Target, peptide chain release factor 2 from Flavobacteriales: MAYEFYKEGELTGEELDEQYQLTQNHIEGIEFKNMLSDEGDTLSAVLQITAGAGGTESCDWASMLMRMYMMWGEKYGFKIKELNYQEGDVAGIKTVTLEFEGDYSFGYLKGENGVHRLVRISPFDSNAKRHTSFASVYVYPLVDDSIEIDINPADIEITTSRSSGAGGQNVNKVETKVQLYHKPTGIQIQCSETRSQQDNRQRAMQMLRSQLYEIELKKKQAQRADIEAGKMKIEWGSQIRNYVMQPYKLVKDVRTGYETSNVDGVMNGEIDEFLKAYLMMMGQKEEE

Starting binder, a 64-residue miniprotein: NEEAEELVEQAREQMERVKEQGLGPDDYFQVYHNIMQRATDMDDEELEEVQEEVLDLMEEFQSQ

This is the structural model for those sequences.
Amino acid sequence: MAYEFYKEGELTGEELDEQYQLTQNHIEGIEFKNMLSDEGDTLSAVLQITAGAGGTESCDWASMLMRMYMMWGEKYGFKIKELNYQEGDVAGIKTVTLEFEGDYSFGYLKGENGVHRLVRISPFDSNAKRHTSFASVYVYPLVDDSIEIDINPADIEITTSRSSGAGGQNVNKVETKVQLYHKPTGIQIQCSETRSQQDNRQRAMQMLRSQLYEIELKKKQAQRADIEAGKMKIEWGSQIRNYVMQPYKLVKDVRTGYETSNVDGVMNGEIDEFLKAYLMMMGQKEEE
Amino acid sequence: NEEAEELVEQAREQMERVKEQGLGPDDYFQVYHNIMQRATDMDDEELEEVQEEVLDLMEEFQSQ
């Protein structure tokens, strides 16, 4: 598309350079796809971020992670949709749910599940002390209506509310936010994507089906996995990556051992080496 | 308090169901994540209690 415009003299050198970079990013994405062979890997992703305890600092951390993943997704040309959003009281976010629409985004991001730990001098602490903050990241594949998942209506509790946000805009006075709780699994879905409660209800049900589908995938994997694979998962725990900004700069994934001092690059979406290291580690286990 | 204690008890019940299904550490993490999402409107002290208790539960179940 952009190359055609350039050939017709309608595209500047800057526009051509931008299209070249987008093409280069797609080539790198194809290299990742060669490592993605599990069922569900080809699907779009839903990514949820929830701030831990710690007030505004933890909410800021969650918003930094949101920006990191959005910048990564834009690099690969994924369409990013906000399915739910709850702002922090002062700054940052309490929680957000994003859809990364595009083939293989789940496969790329599936290893991001876990607790992401930040250590820095907090800009929100008047004493300028180092803080440790947690944010929880959960990624699951998005399925369409063709996936048959039996859901008993008696197992679901649905409530509605105003969309999160201070001050109540006119659009925010209507109860359009949908909260869905699935009792047998404890799954909580929040959807405020649209101004239509009916559309948000249908979306919430899709998100529930998607998480139930992932549970079935994990059961299949658990039935095939040897005891040794289970041992390795236990060794890691849920705190998967440490981000240190003071007194030194380091991002280290405790599962794979990959680390970099380029914290600024990571927070700007340069996470490919972390994603690749996880996939390579999982591929080595399958060869055994 | 009562809300925090209820969430922690629900977390335990859900993690026991995960164990009965023979699922792995990531599924205990899913319970932790779901509980934290339900706790987003709690005040800071209640949220810290929930986070600490549920994190301890998750690590307990992951270690068997």

The site spans target strands and loops bearing Q48, T50, Q86, V115, Y138 and Y181, and a helix running through Q211, I215 and K218. The binder lays its second helix across this surface. Its first helix approaches the target's P184 loop, and its third reaches A53 and S238.

All structures and effects on binding here are computed rather than measured, and may be mistaken. Each step is compared with the reference, the best design up to that point.

## Step 1: D26P

D26P is predicted to impair binding severely. The binder's D26, near the start of helix 2, only grazes the target's K218, yet with proline the complex cannot be modelled reliably. A second proline directly after the binder's P25 may distort the backbone that positions this helix.

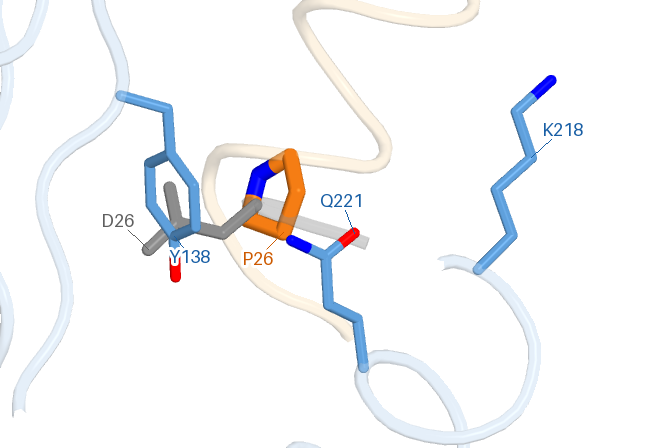
D26P near target Y138, K218 and Q221, with the old side chain gray, the new one orange and target residues blue. These views use one predicted model apiece and draw its polar contacts as dashes; some don't hold up in repeat predictions, and the text doesn't count them.

## Step 2: L55F

With L55F, the modelled interaction gets stronger. The leucine in helix 3 brushes the target's F134 and Q239, whereas the phenylalanine brushes V115, and the binder's D27 settles against target K218. A larger ring may fill this hydrophobic edge better, though such light contacts explain little. L55F is carried into the reference.

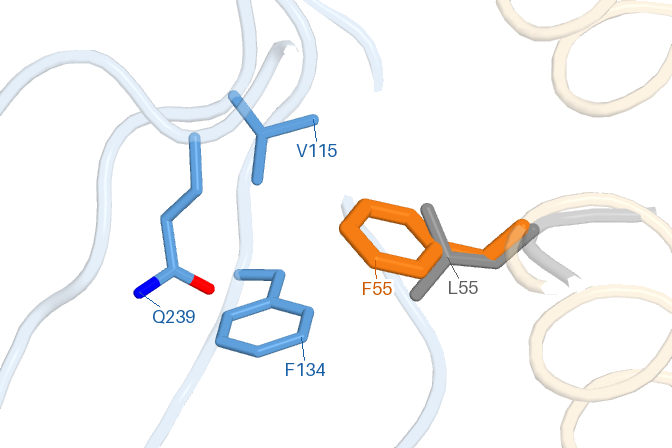
L55F with target V115, F134 and Q239.

## Step 3: N34M/M58S

N34M/M58S is disfavored by the calculation. In helix 2, methionine turns a glancing contact with the target's I187 into a firm one. In helix 3, serine largely withdraws from target S238, and the binder's Q62 loses its hydrogen bond to that residue. The loss may outweigh the gain, but neither substitution is tested alone.

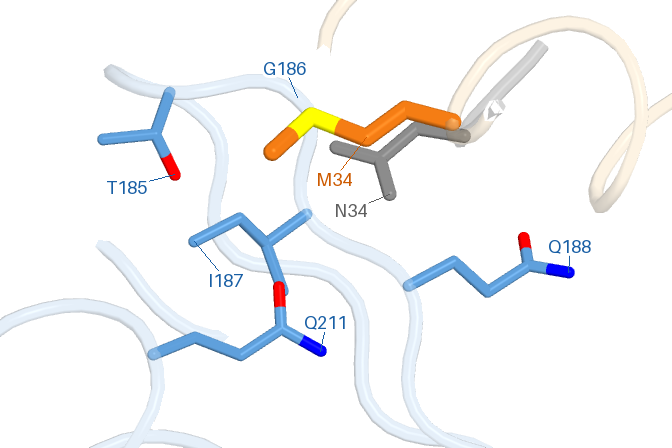
N34M with target G186, I187, Q188 and Q211.

## Step 4: Q37K/L47V

Q37K/L47V weakens the modelled interaction. Q37, in helix 2, hydrogen-bonds to the target's Q48 and T95; lysine instead lies against T50 and bonds to the backbone of Q188. Valine in helix 3 keeps the contact with target A53. The likelier cost is at position 37, since an amide both donates and accepts hydrogen bonds, while lysine only donates.

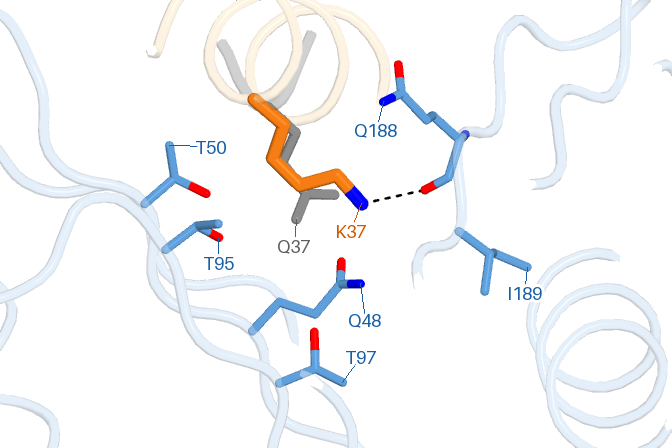
Q37K with target Q48, T50, T95 and Q188.

## Step 5: Q14N/Q30T

Q14N/Q30T leaves predicted binding essentially unchanged. Position 14, in helix 1, still only skims the target's T185 and G186. Threonine at 30, in helix 2, stays against target Y138 but gives up the glutamine's hydrogen bonds to Y138 and Q211, which therefore appear dispensable.

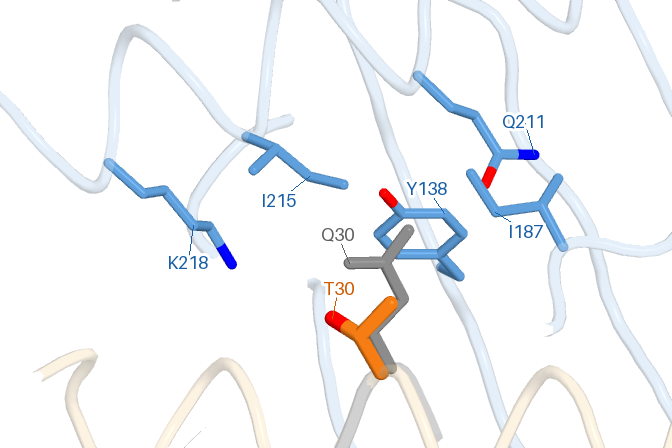
Q30T with target Y138, Q211 and I215.

## Step 6: Q37D/D41S

The calculation strongly disfavors Q37D/D41S. Aspartate keeps the hydrogen bond to target T95 and exchanges Q48 for T50 and Q190. Serine, in the loop after helix 2, loses D41's bond to target Q86 and finds no stable partner. That loss, or the cost of partly burying a charge at 37, could be responsible.

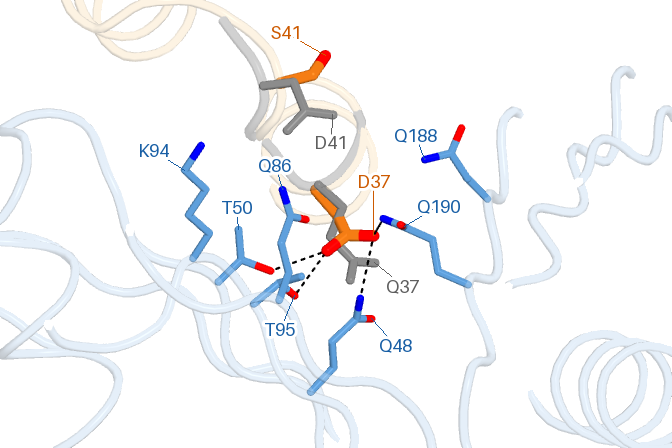
Q37D/D41S with target Q48, T50, Q86, T95 and Q190.

## Step 7: T40S/D44S

Predicted binding weakens with T40S/D44S. At the end of helix 2, serine preserves T40's hydrogen bond to the target's Q86, but loses the close fit against K94 and T95 and a backbone bond to K94. In helix 3, position 44 loses only a faint contact with target G55. Threonine's methyl group is thus plausibly what is missed.

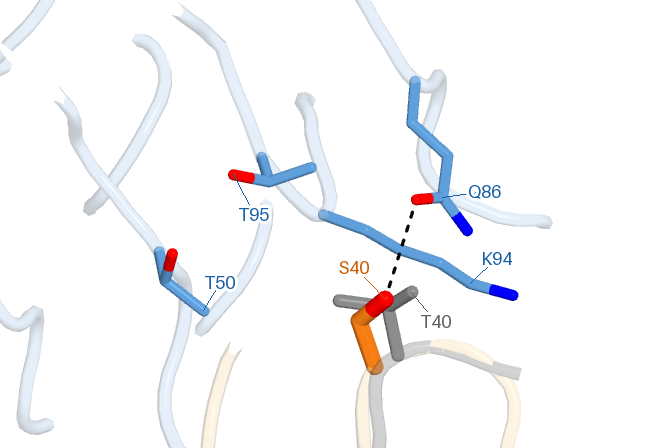
T40S with target Q86, K94 and T95.

## Step 8: F29Y/T40Q

F29Y/T40Q is predicted to impair binding. F29, in helix 2, nestles among the target's N113, G114, V115, V137, Y138 and S238. Tyrosine keeps most of this and hydrogen-bonds to the backbone of G114 and V137, which may not repay the cost of stripping water from its hydroxyl. Glutamine at 40 trades target Q86 and T95 for T50 and the A51 backbone, and the binder's Q37 loses its bond to Q48, so the cause is ambiguous.

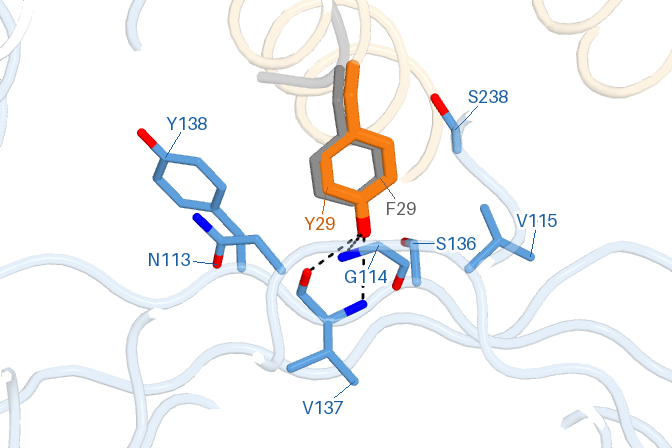
F29Y with target N113, G114, V115, V137 and Y138.

## Step 9: D27H

D27H makes no appreciable difference to the modelled interaction. This helix 2 position gives up a salt bridge with the target's K218 and rests against I215 instead, while the binder's D26 moves against K218. The new contacts seem to offset the lost ion pair.

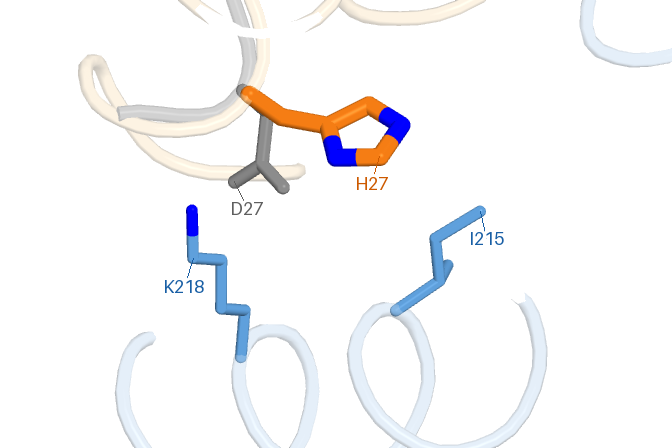
D27H with target I215 and K218.

## Step 10: R17Q/D26P

R17Q/D26P is heavily disfavored by the calculation. In the reference, R17 of helix 1 hydrogen-bonds to the backbone of target P184, but this variant yields no trustworthy arrangement to compare. D26P had the same effect alone, so the result reveals little about R17Q.

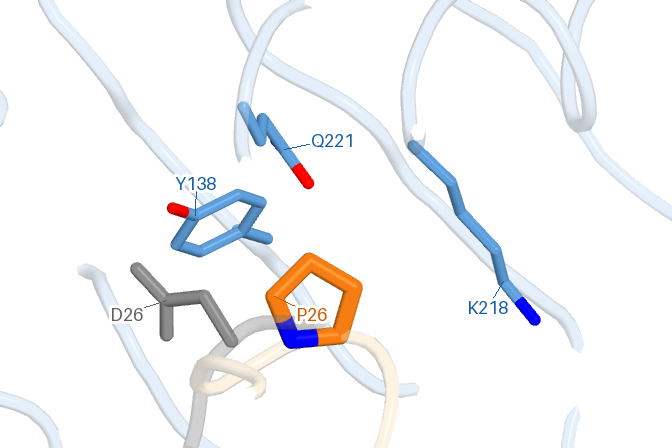
D26P with target Y138, K218 and Q221.

## Step 11: F29I/Q51G

With F29I/Q51G, the modelled interaction gets much weaker. Of the phenylalanine's partners on the target, isoleucine retains only S238. Glycine in helix 3 gives up Q51's snug contact with target G52 and A53 and its hydrogen bond to the A53 backbone. Either loss could be costly, and glycine also tends to destabilize helices.

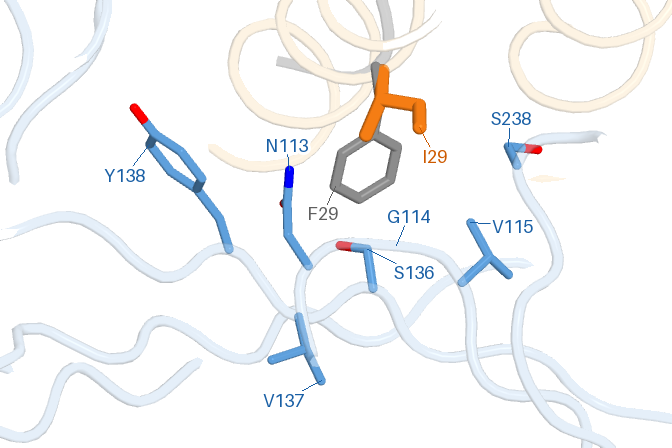
F29I with target G114, V115, V137, Y138 and S238.

## Step 12: F29A

F29A alone brings a large drop in predicted binding. Alanine reaches only the target's S238, vacating the pocket between the N113–V115 segment and V137 and Y138. The binder's Y32 closes onto V115 and S136 without making up the loss. The pocket appears to need a large ring.

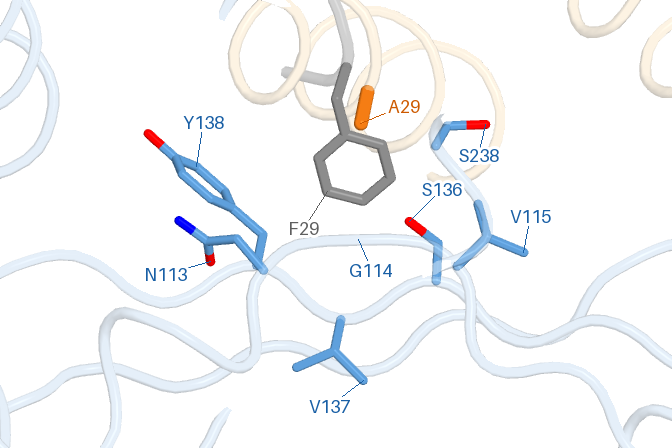
F29A with target N113, V115, V137, Y138 and S238.

## Step 13: Q30M/T40Q

The calculation is roughly indifferent to Q30M/T40Q. Methionine replaces Q30's hydrogen bonds with nonpolar contact against the target's Y138 and I215. Glutamine at 40 again lies along target T50 and K94 and bonds to the A51 backbone. Its tolerance here points toward the tyrosine as the liability in step 8, unless Q30M is masking a cost.

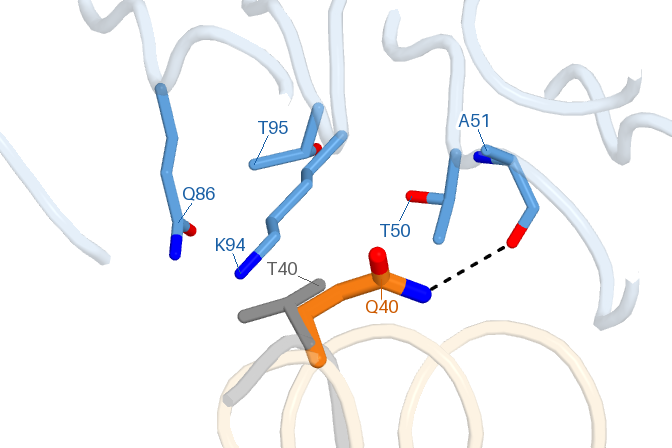
T40Q with target T50, A51, Q86 and K94.

## Step 14: F29A/E48N

F29A/E48N is predicted to impair binding greatly. Alanine now only grazes the target's G114 and S238, while asparagine in helix 3 keeps the glutamate's contact with A53. The emptied pocket is explanation enough, given step 12.

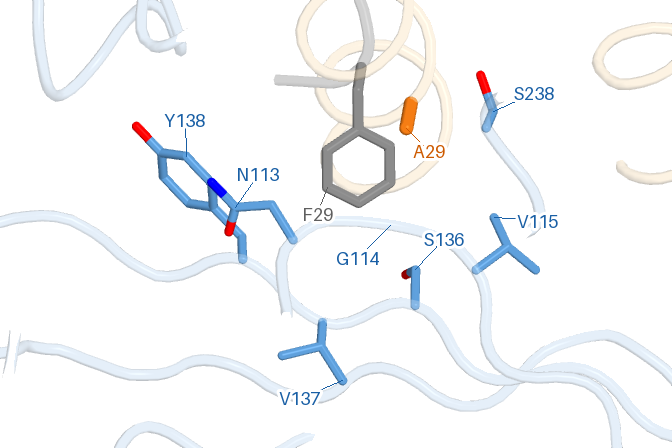
F29A with target G114, V115, Y138 and S238.

## Step 15: Q14F/D27H

Q14F/D27H is favored by the calculation. Phenylalanine lies against the target's T185 and G186, which glutamine only skimmed. Histidine contacts target I215 and K218 and hydrogen-bonds to the I215 backbone, while the binder's D26 takes over the salt bridge with K218.

Since D27H alone was neutral, the gain probably comes from the ring covering the target loop, by itself or in concert with the histidine. Both substitutions join L55F in the reference.

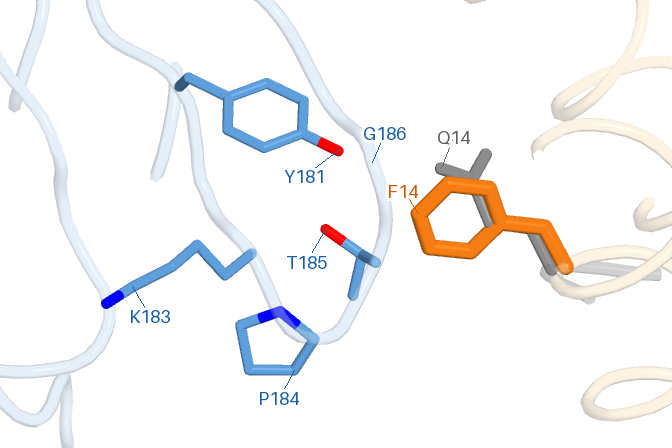
Q14F with target Y181, P184, T185 and G186.

## Step 16: T40Q/D44E

Predicted binding holds about level with T40Q/D44E. Glutamine again exchanges the target's Q86 and T95 for T50 and A51, and the longer glutamate reaches the backbone of G54 and G55. The binder's H33 loses its hydrogen bond to target Q48. The new bonds bring no net benefit, perhaps because water satisfies these groups equally well.

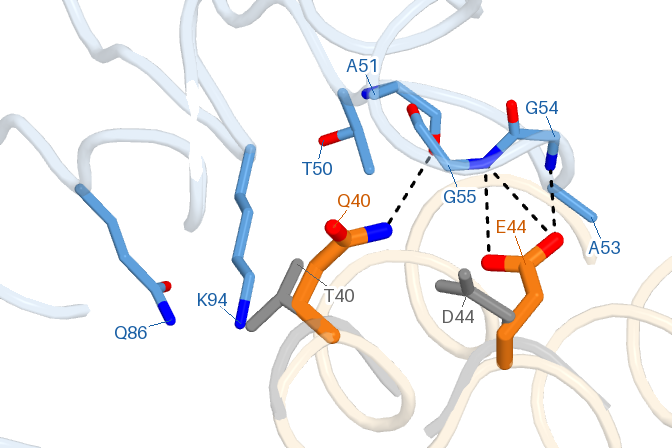
T40Q/D44E with target T50, A51, G54, G55 and K94.

## Step 17: Q51M

Q51M sharply weakens the modelled interaction. Methionine still lies against the target's G52 and A53, but cannot make the glutamine's hydrogen bond to the A53 backbone and loses contact with F134. The binder's L47 also leaves A53. Because the two side chains are similar in size, the amide seems to be what holds this loop.

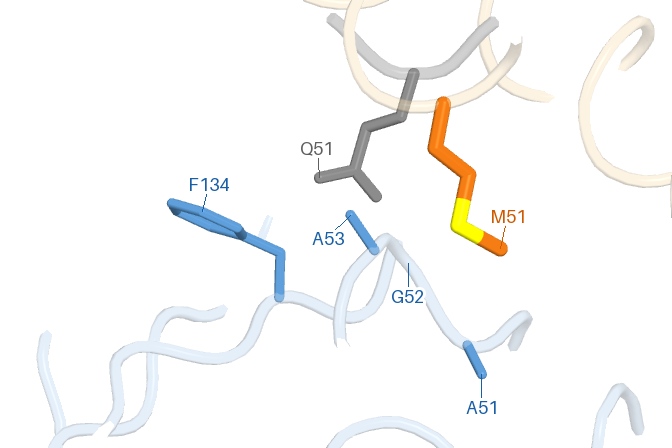
Q51M with target G52, A53 and F134.

## The resulting design

The best design overall carries Q14F/D27H/L55F and is predicted to bind far better than the starting one.

Its sequence: NEEAEELVEQAREFMERVKEQGLGPDHYFQVYHNIMQRATDMDDEELEEVQEEVFDLMEEFQSQ

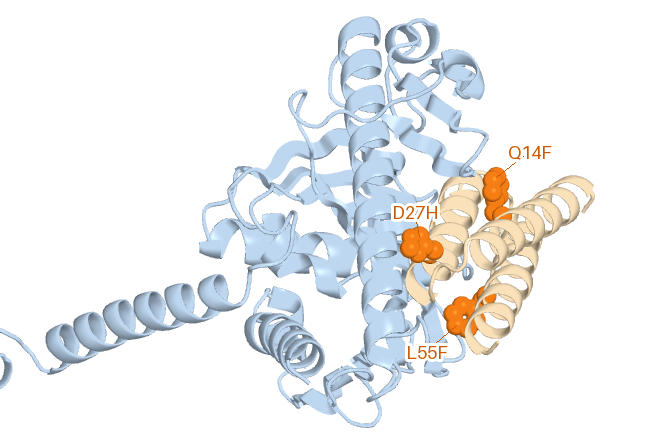
The final complex, with the target pale blue, the binder pale orange and the substituted side chains as orange spheres.

## What the target wants

The predictions favor two anchors on the binder: phenylalanine at 29, in the pocket by target G114, V137 and Y138, and glutamine at 51, bonded to the A53 backbone. At the margins, they favor aromatic rings at 55, beside V115 and F134, and at 14, over T185 and G186, the latter tested only together with H27. An aspartate at 26 or 27 can pair with target K218.

On the target's polar strands, the calculation supports keeping the binder's Q37, D41 and a residue larger than serine at 40. This evidence comes from paired substitutions, as does the case for M58 against target S238. H33 hydrogen-bonds to target Q48 and S136, but is never varied. Position 30 tolerates threonine or methionine in the combinations tried.

The predictions argue against proline at 26, a small side chain at 29 and loss of the amide at 51, and more tentatively against a hydroxyl on the ring at 29 or a charge at 37. Additional hydrogen bonds are no guarantee of stronger predicted binding.